Nanobody design against a trigger factor domain

The target is the FKBP-type PPIase domain of trigger factor from Protochlamydia amoebophila.

Target sequence: GDFINVDVTILEETPRLIIDNQRTQVNQSGLPSWIQEKVIGLNAGASAEGMTQPNEKFPDPDFKSVPFRVTVKTIWQGNMP

Starting nanobody, numbered sequentially along the chain: QVQLVESGGGLVQAGGSLRLSCAASGRTISDYAVAWFRRAPGKEREFVAAILSLIGWTYYTDSVKGRFTISRDHAKNTVSLQMNSLRPEDTAVYYCAASRVFNTRDTAYDSWGQGTRVTVSA

The two are predicted to dock like this:
């Protein structure tokens, strides 16, 4: 599938970048599914927002669902360079 | 900032296992991407694996997928790297690093441990 580069930002009081320009493969990657579903169909430069979800594999007793934004920076079609 | 101390390195035969630990102090690792990098003799430092606890995400370089597992012990403020099916090419000094922003480039990380040596004999 296509590869994209994404930023992920947490949208609490002051927006906080947590992933900077990370290349990932659409529909194949280790990005959490709740991020991946937001990037499907986006063009380069576009963003989508949602809420973070807990990861049952790595339980965190302090987890709180918070708003996030994912931005598609670039799109690479076909084979990874 | 966060202070990091690695442990668990040693000498092991090919096919064996080691578990590395990265103990963090000064700050909780919940807000950090914690990554393992390694530097083999004569090579540049390379990304191995990372965990971003805030979103429950782990990421591995291709050469270690299925053999290495990164995990977090929340109560001990520790990140661990379980290394199974070790090969001679895994021989390196392994470094733990932390940043508030995940990246696979080592230049993105401001906090580093001193490194722990892993030697895998044939």
């Amino acid at each position: 599938g296509d590869f994209i580069n994404v930023d992920v930002t947490i949208l609490e009081e002051t927006p906080r970048l947590i992933i900077d320009n990370q290349r990932t493969q659409v529909n194949q990657s280790g990005l959490p599914s709740w991020i991946q579903e937001k990037v499907i169909g986006l063009n380069a430069g576009a963003s989508a927002e949602g809420m973070t979800q807990p990861n049952e594999k790595f339980p965190d007793p302090d987890f709180k669902s918070v708003p996030f934004r994912v931005t598609v920076k670039t799109i690479w079609q076909g084979n990874m360079p | 900032q966060v202070q990091l101390v690695e442990s668990g390195g040693g000498l092991v035969q090919a096919g064996g296992s080691l578990r590395l630990s990265c103990a963090a102090s000064g700050r909780t690792i919940s807000d950090y991407a914690v990554a393992w990098f390694r530097r083999a003799p004569g090579k540049e430092r390379e990304f191995v694996a990372a965990i971003l606890s805030l979103i429950g995400w782990t990421y591995y370089t291709d050469s270690v997928k299925g053999r290495f597992t990164i995990s977090r012990d929340h109560a001990k403020n520790t990140v661990s790297l379980q290394m199974n099916s070790l090969r001679p090419e895994d021989t390196a000094v392994y470094y733990c690093a932390a940043s508030r922003v995940f990246n696979t480039r080592d230049t993105a990380y401001d906090s580093w441990g001193q490194g722990t040596r892993v030697t895998v004999s044939a």

All structures and binding effects described here are computed, not measured.

1. I55L + R100K is predicted to leave binding about the same, so the starting design remains the baseline. In CDR2, Leu55 still meets target Ile18 but trades Trp34 for Ile19, one nonpolar partner for another. In CDR3, Arg100 sits near the like-charged target Arg16, whereas Lys100 only grazes target Leu17 and Ile18.

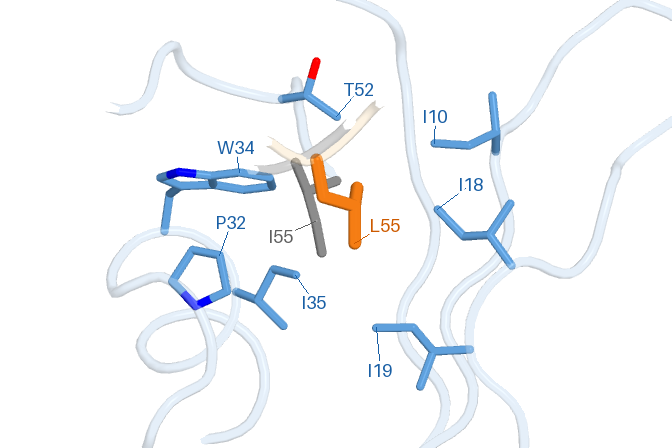
I55L near target Ile18, Ile19 and Trp34, with the old side chain gray, the new one orange and target residues blue. Dashes in these pictures mark polar contacts in a single prediction; the text goes by what most predictions agree on, which may be fewer bonds.

2. W57G + F102H is expected to reduce affinity and is dropped. Binder Trp57 covers target Ile19, Gln22 and the Gly30–Pro32 loop, and hydrogen-bonds to the Gly30 backbone; glycine gives up nearly all of this. Binder His102 keeps the phenylalanine's contacts and adds a hydrogen bond to target Gln22, so the missing tryptophan is the likelier cause.

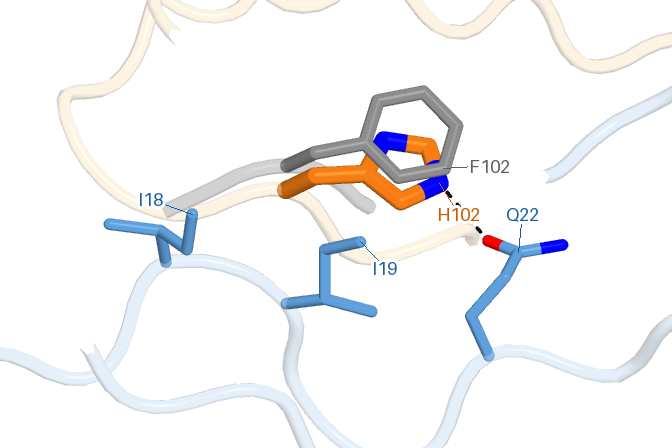
F102H beside target Ile18, Ile19 and Gln22.

3. With I51Y + W57I, predicted binding holds steady and the baseline stays. Binder Tyr51 loses the isoleucine's contact with target Phe58, while Ile57 rests on target Pro32 and Trp34 without the tryptophan's hydrogen bond. The nanobody shifts, and new contacts may compensate, including binder Tyr59 with target Gly30 and binder Thr69 with target Phe58.

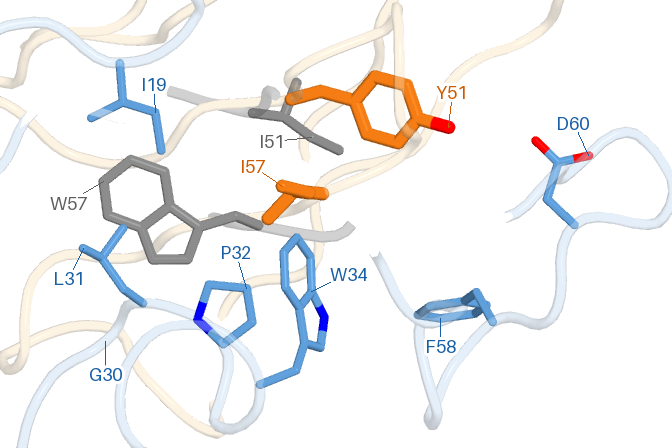
I51Y + W57I with target Gly30, Pro32, Trp34 and Phe58.

4. L52Y + G56N + V101D is a predicted loss and is set aside. In the baseline, binder Leu52 and Val101 both lie against target Ile18 and Ile19, and the Gly56 backbone bonds to target Asn55. The candidate cannot be placed reliably, so its contacts are unknown. A charged aspartate could be costly beside those isoleucines, but no swap is isolated.

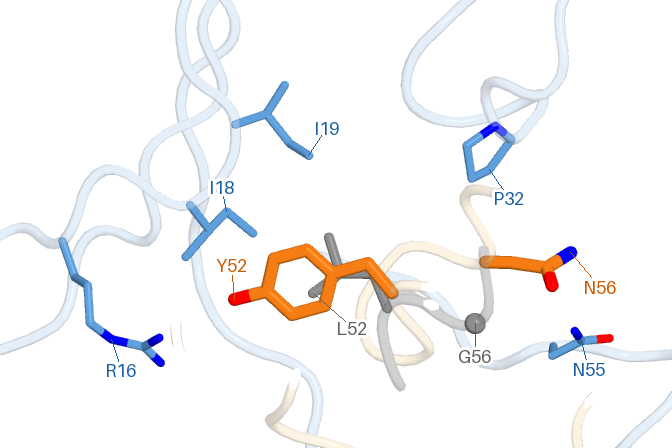
L52Y + G56N with target Ile18, Ile19 and Asn55.

5. I51V + N103H makes no appreciable difference to predicted affinity, and neither swap is kept. The smaller binder Val51 still reaches target Phe58, and binder residue 103 only brushes target Asp20 in either form. Binder Val101 loses touch with target Leu17 at no evident net cost.

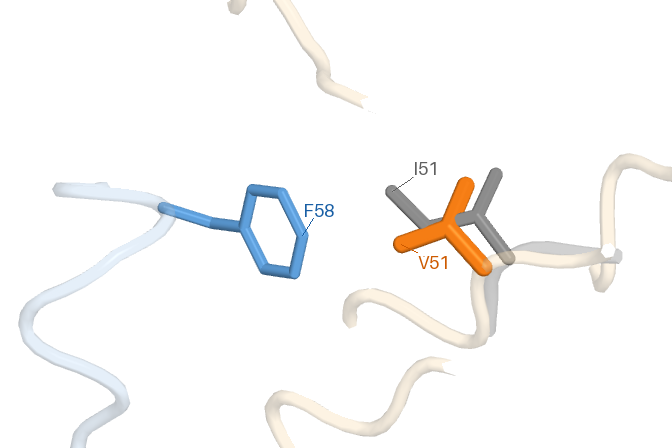
I51V beside target Phe58.

6. I55V + V101W is predicted to weaken binding greatly and is discarded. Binder Ile55 normally contacts target Ile18 and Trp34, while Val101 lies along the target's Leu17–Asp20 strand. No trustworthy arrangement emerges for the candidate. Tryptophan may be too bulky beside the strand, though shortening residue 55 could also matter.

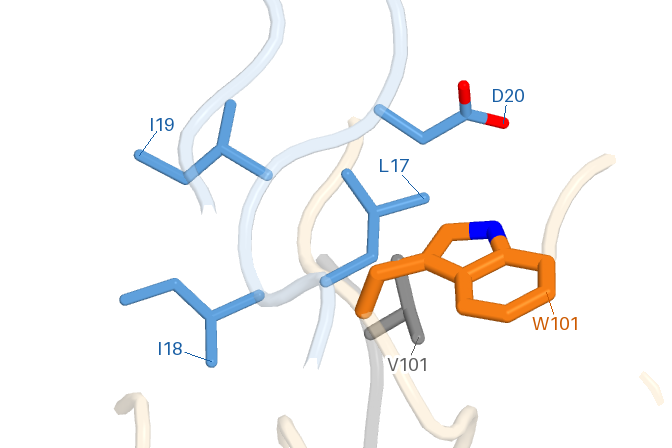
V101W along target Leu17, Ile18, Ile19 and Asp20.

7. The modelled interface deteriorates with G56H + W57Q + F102L, and the baseline stands. Binder His56 adds packing against target Asn55 and Phe58, and Gln57 preserves the bond to target Gly30. However, neither Gln57 nor Leu102 covers target Ile19 and Gln22 as the aromatic rings did, and Leu102 loses a backbone bond to target Asp20. The salt bridge from binder Asp31 to target Arg16 also goes, so the losses plausibly outweigh the additions.

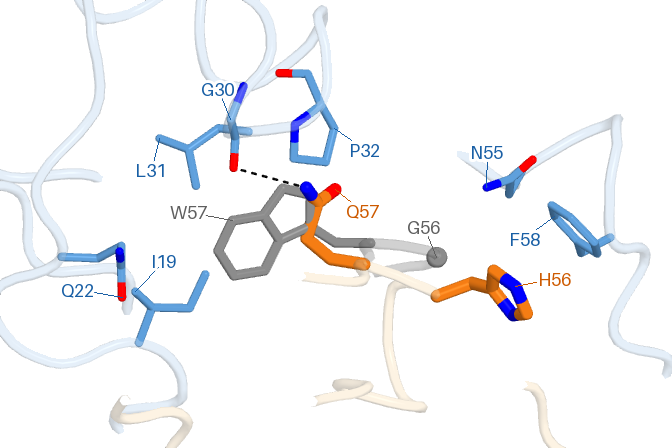
G56H + W57Q among target Ile19, Gln22, Gly30, Asn55 and Phe58.

8. G56N + T58Q is expected to enhance affinity and becomes the baseline. Binder Asn56 keeps glycine's backbone bond to target Asn55, and now also nestles against that residue and hydrogen-bonds to the backbone of target Phe58. Binder Gln58 touches Phe58 more lightly than threonine did. An amide suits a loop with available backbone groups, which may explain the gain, though the swaps are tested only together here.

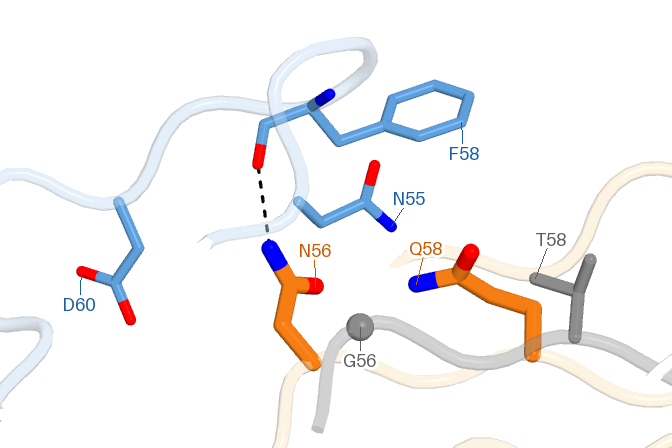
G56N + T58Q beside target Asn55, Phe58 and Asp60.

9. S53P + N56R is predicted to boost binding greatly, and both swaps carry forward. Binder Arg56 exchanges the bond to target Phe58 for a salt bridge with target Asp60, which loses its pairing with binder Arg72. Binder Pro53 just reaches target Arg16, where serine had no lasting contact. Proline restricts the backbone and may help shape CDR2, but the credit cannot be divided.

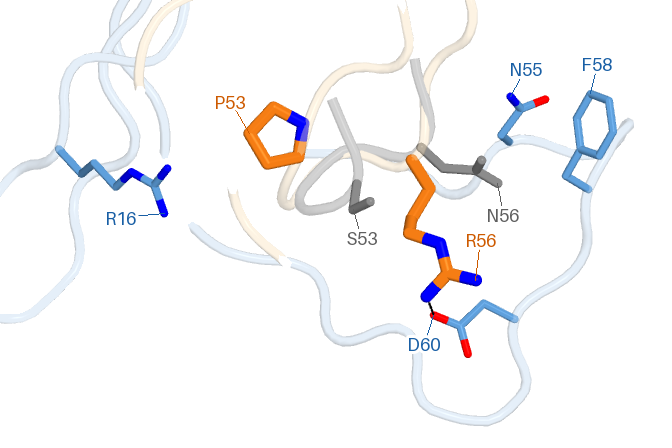
S53P + N56R with target Arg16, Asn55, Phe58 and Asp60.

10. D31G + F102L brings a large predicted loss and is rejected. In the baseline, Asp31 of CDR1 forms a salt bridge with target Arg16. Binder Phe102 pairs its backbone with target Ile18 and Asp20, much as neighbouring strands do, and leans on Ile19 and Gln22. The candidate has no dependable placement, and losing either the charge or the ring could be responsible.

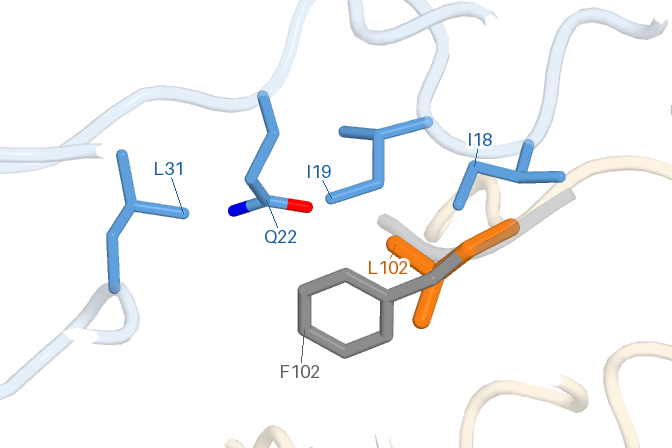
F102L near target Ile18, Ile19, Gln22 and Leu31.

11. R56G + Q58T is predicted to diminish binding sharply, so these reversions are not kept. Binder Gly56 loses the bridge to target Asp60 and the backbone bond to target Asn55. Binder Gln58, which in this baseline bonds to Asn55 and rests on target Phe58, gives way to a threonine with only glancing contacts. This is the starting sequence plus Pro53, so proline alone does not account for the progress.

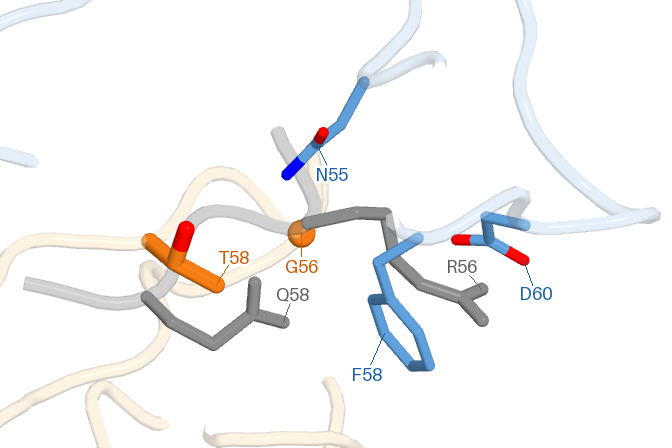
R56G + Q58T beside target Asn55, Phe58 and Asp60.

12. With F102W + T104E the modelled interface deteriorates badly, and the baseline is unchanged. Binder Trp102 retains the phenylalanine's strand contacts, and Glu104 hydrogen-bonds to target Gln22 as threonine did, so local contacts do not explain the result. Farther away, the Asp31 salt bridge breaks, binder Trp57 leaves target Asn55, and binder Gln58 leaves target Phe58. The larger side chains may be disturbing the overall fit.

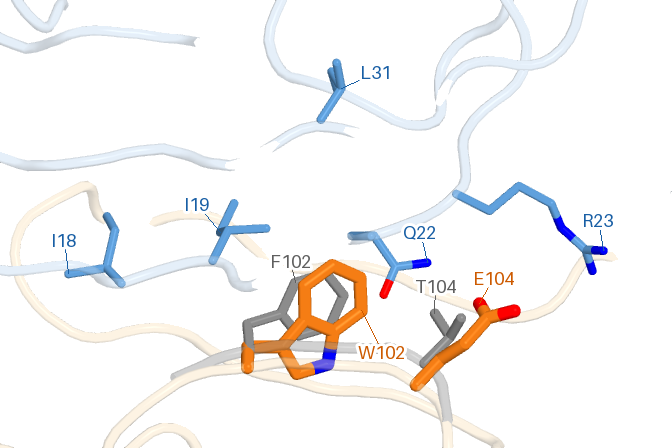
F102W + T104E with target Ile18, Ile19, Gln22 and Arg23.

13. L52F + W57L + Q58R is expected to reduce affinity substantially and is dropped. Binder Phe52 contacts target Ile18 in place of Ile19. Binder Leu57 stays against target Leu31 and Pro32, but its side chain cannot hydrogen-bond to Gly30. Target Asn55 loses its packing with binder residue 57 and its bonds to residues 56 and 58, suggesting that new packing elsewhere cannot replace this network.

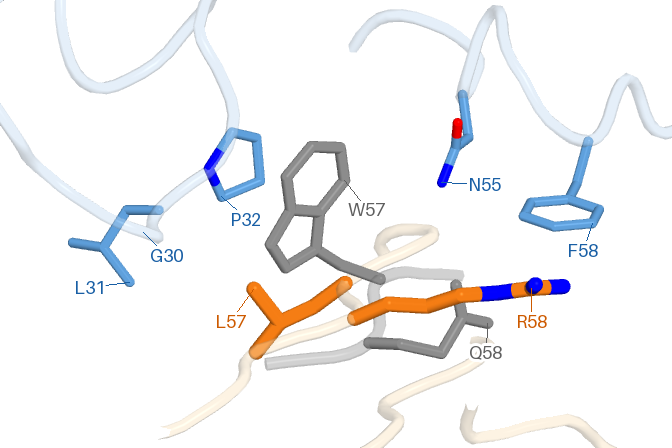
W57L + Q58R with target Gly30, Leu31, Pro32, Asn55 and Phe58.

14. R56G + Q58P leaves predicted binding essentially unchanged, and the baseline stays. Binder Gly56 loses the bridge to target Asp60 but keeps its backbone bond to target Asn55, which Pro58 only skims. CDR2 gains contacts with target Pro32, Trp34 and Thr52. This sequence differs from candidate 11 only in having proline for threonine, so proline may favor a loop shape that makes Arg56 dispensable.

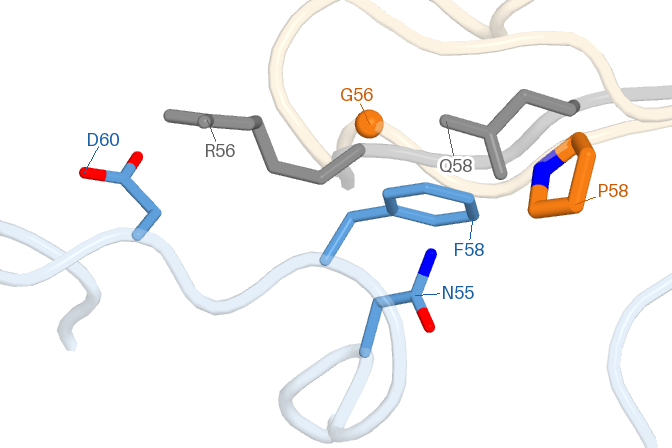
R56G + Q58P beside target Asn55, Phe58 and Asp60.

15. D31Y + R56Y is predicted to weaken binding and is not adopted. Binder Tyr31 keeps a backbone bond to target Arg16, and Tyr56 lies against target Asp60, but neither neutral ring can form a salt bridge. The backbone bond from residue 56 to target Asn55 also disappears. Since candidate 14 tolerates losing both bridges, charge is probably only part of the explanation.

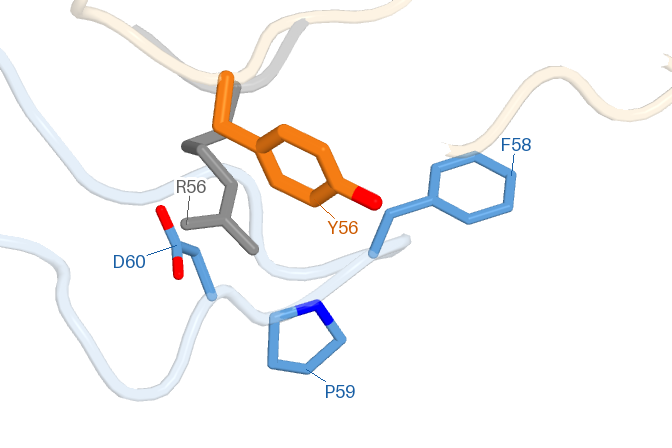
R56Y near target Phe58, Pro59 and Asp60.

16. I55L + Y59L gives a steep predicted loss, and neither swap is retained. Binder Leu55 keeps target Ile18 and Trp34 and adds Thr52, while binder Leu59 meets target Gly30 and Leu31 as tyrosine did. The Asp31 salt bridge is lost, but the contacts do not explain so large a drop. I55L appears harmless in candidate 1, casting some suspicion on Y59L, although the backgrounds differ.

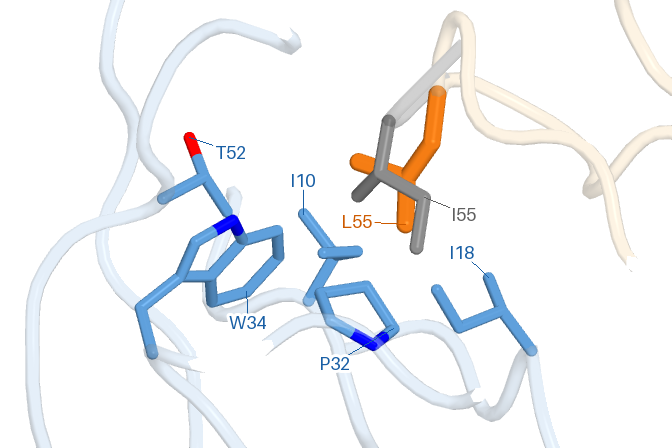
I55L among target Ile18, Trp34 and Thr52.

17. L54K + R56N + T104D is predicted to strengthen binding and becomes the baseline. Binder Lys54 keeps leucine's contacts with target Ile10, Arg16 and Ile18 and adds a salt bridge to Glu12, as suits a long hydrocarbon stem with a charged tip. Binder Asn56 trades the bridge to target Asp60 for a bond to the target's Phe58 backbone, and Asp104 preserves threonine's bonds to target Gln22. The new bridge is a plausible source of the gain, but it is not tested alone.

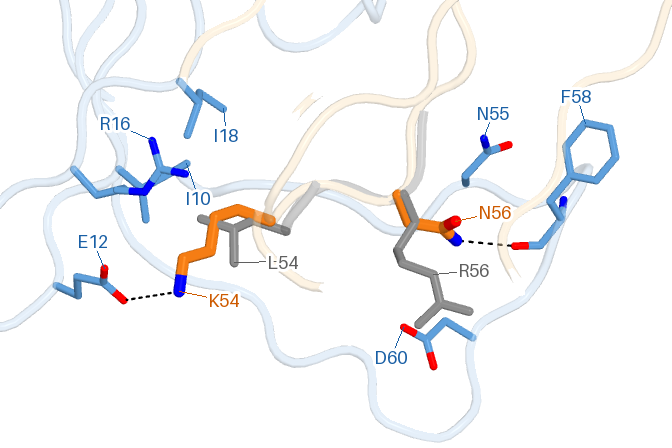
L54K + R56N with target Ile10, Glu12, Arg16, Ile18, Phe58 and Asp60.

The best design overall is candidate 17, which carries S53P + L54K + G56N + T58Q + T104D and is predicted to bind far more strongly than the starting nanobody.

Final sequence: QVQLVESGGGLVQAGGSLRLSCAASGRTISDYAVAWFRRAPGKEREFVAAILPKINWQYYTDSVKGRFTISRDHAKNTVSLQMNSLRPEDTAVYYCAASRVFNDRDTAYDSWGQGTRVTVSA

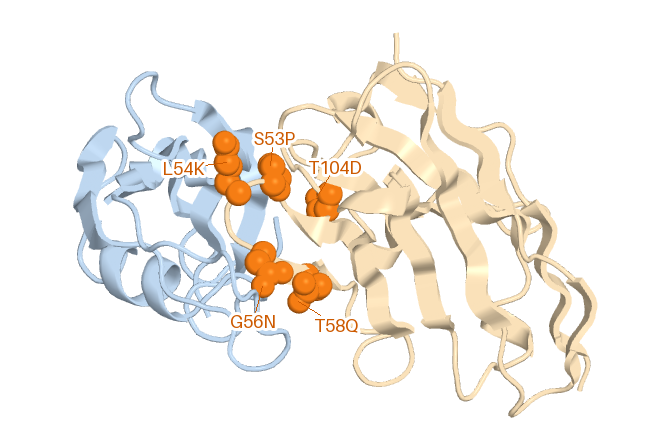
The final complex, with the target pale blue, the binder pale orange and side chains that differ from the start as orange spheres.

The predictions favor a binder that holds the target's Arg16–Gln22 strand with CDR3 and the neighbouring loops with CDR2. Along the strand, they favor a compact nonpolar Val101, an aromatic Phe102 with its backbone paired to the target, and a short hydrogen-bonding residue, threonine or aspartate, at 104. An acidic Asp31 complements target Arg16, though its bridge is not indispensable.

In CDR2, the favored pattern has aliphatic Leu52 and Ile55 against target Ile19, Ile18 and Trp34, proline at 53, and Lys54 reaching target Glu12. Binder Trp57 and Tyr59 cover the target's Gly30–Pro32 loop, although isoleucine at 57 is tolerated in a shifted arrangement. Asparagine or arginine at 56, with glutamine at 58, suits the target's Asn55–Asp60 loop; glycine at 56 keeps pace when paired with Pro58.

The predictions disfavor candidates with aromatic rings at binder position 52 or 56, aspartate or tryptophan at 101, replacements for Asp31, Tyr59 or Phe102, or most replacements for Trp57. Because these swaps come in combinations, each is a caution rather than a firm rule for its position.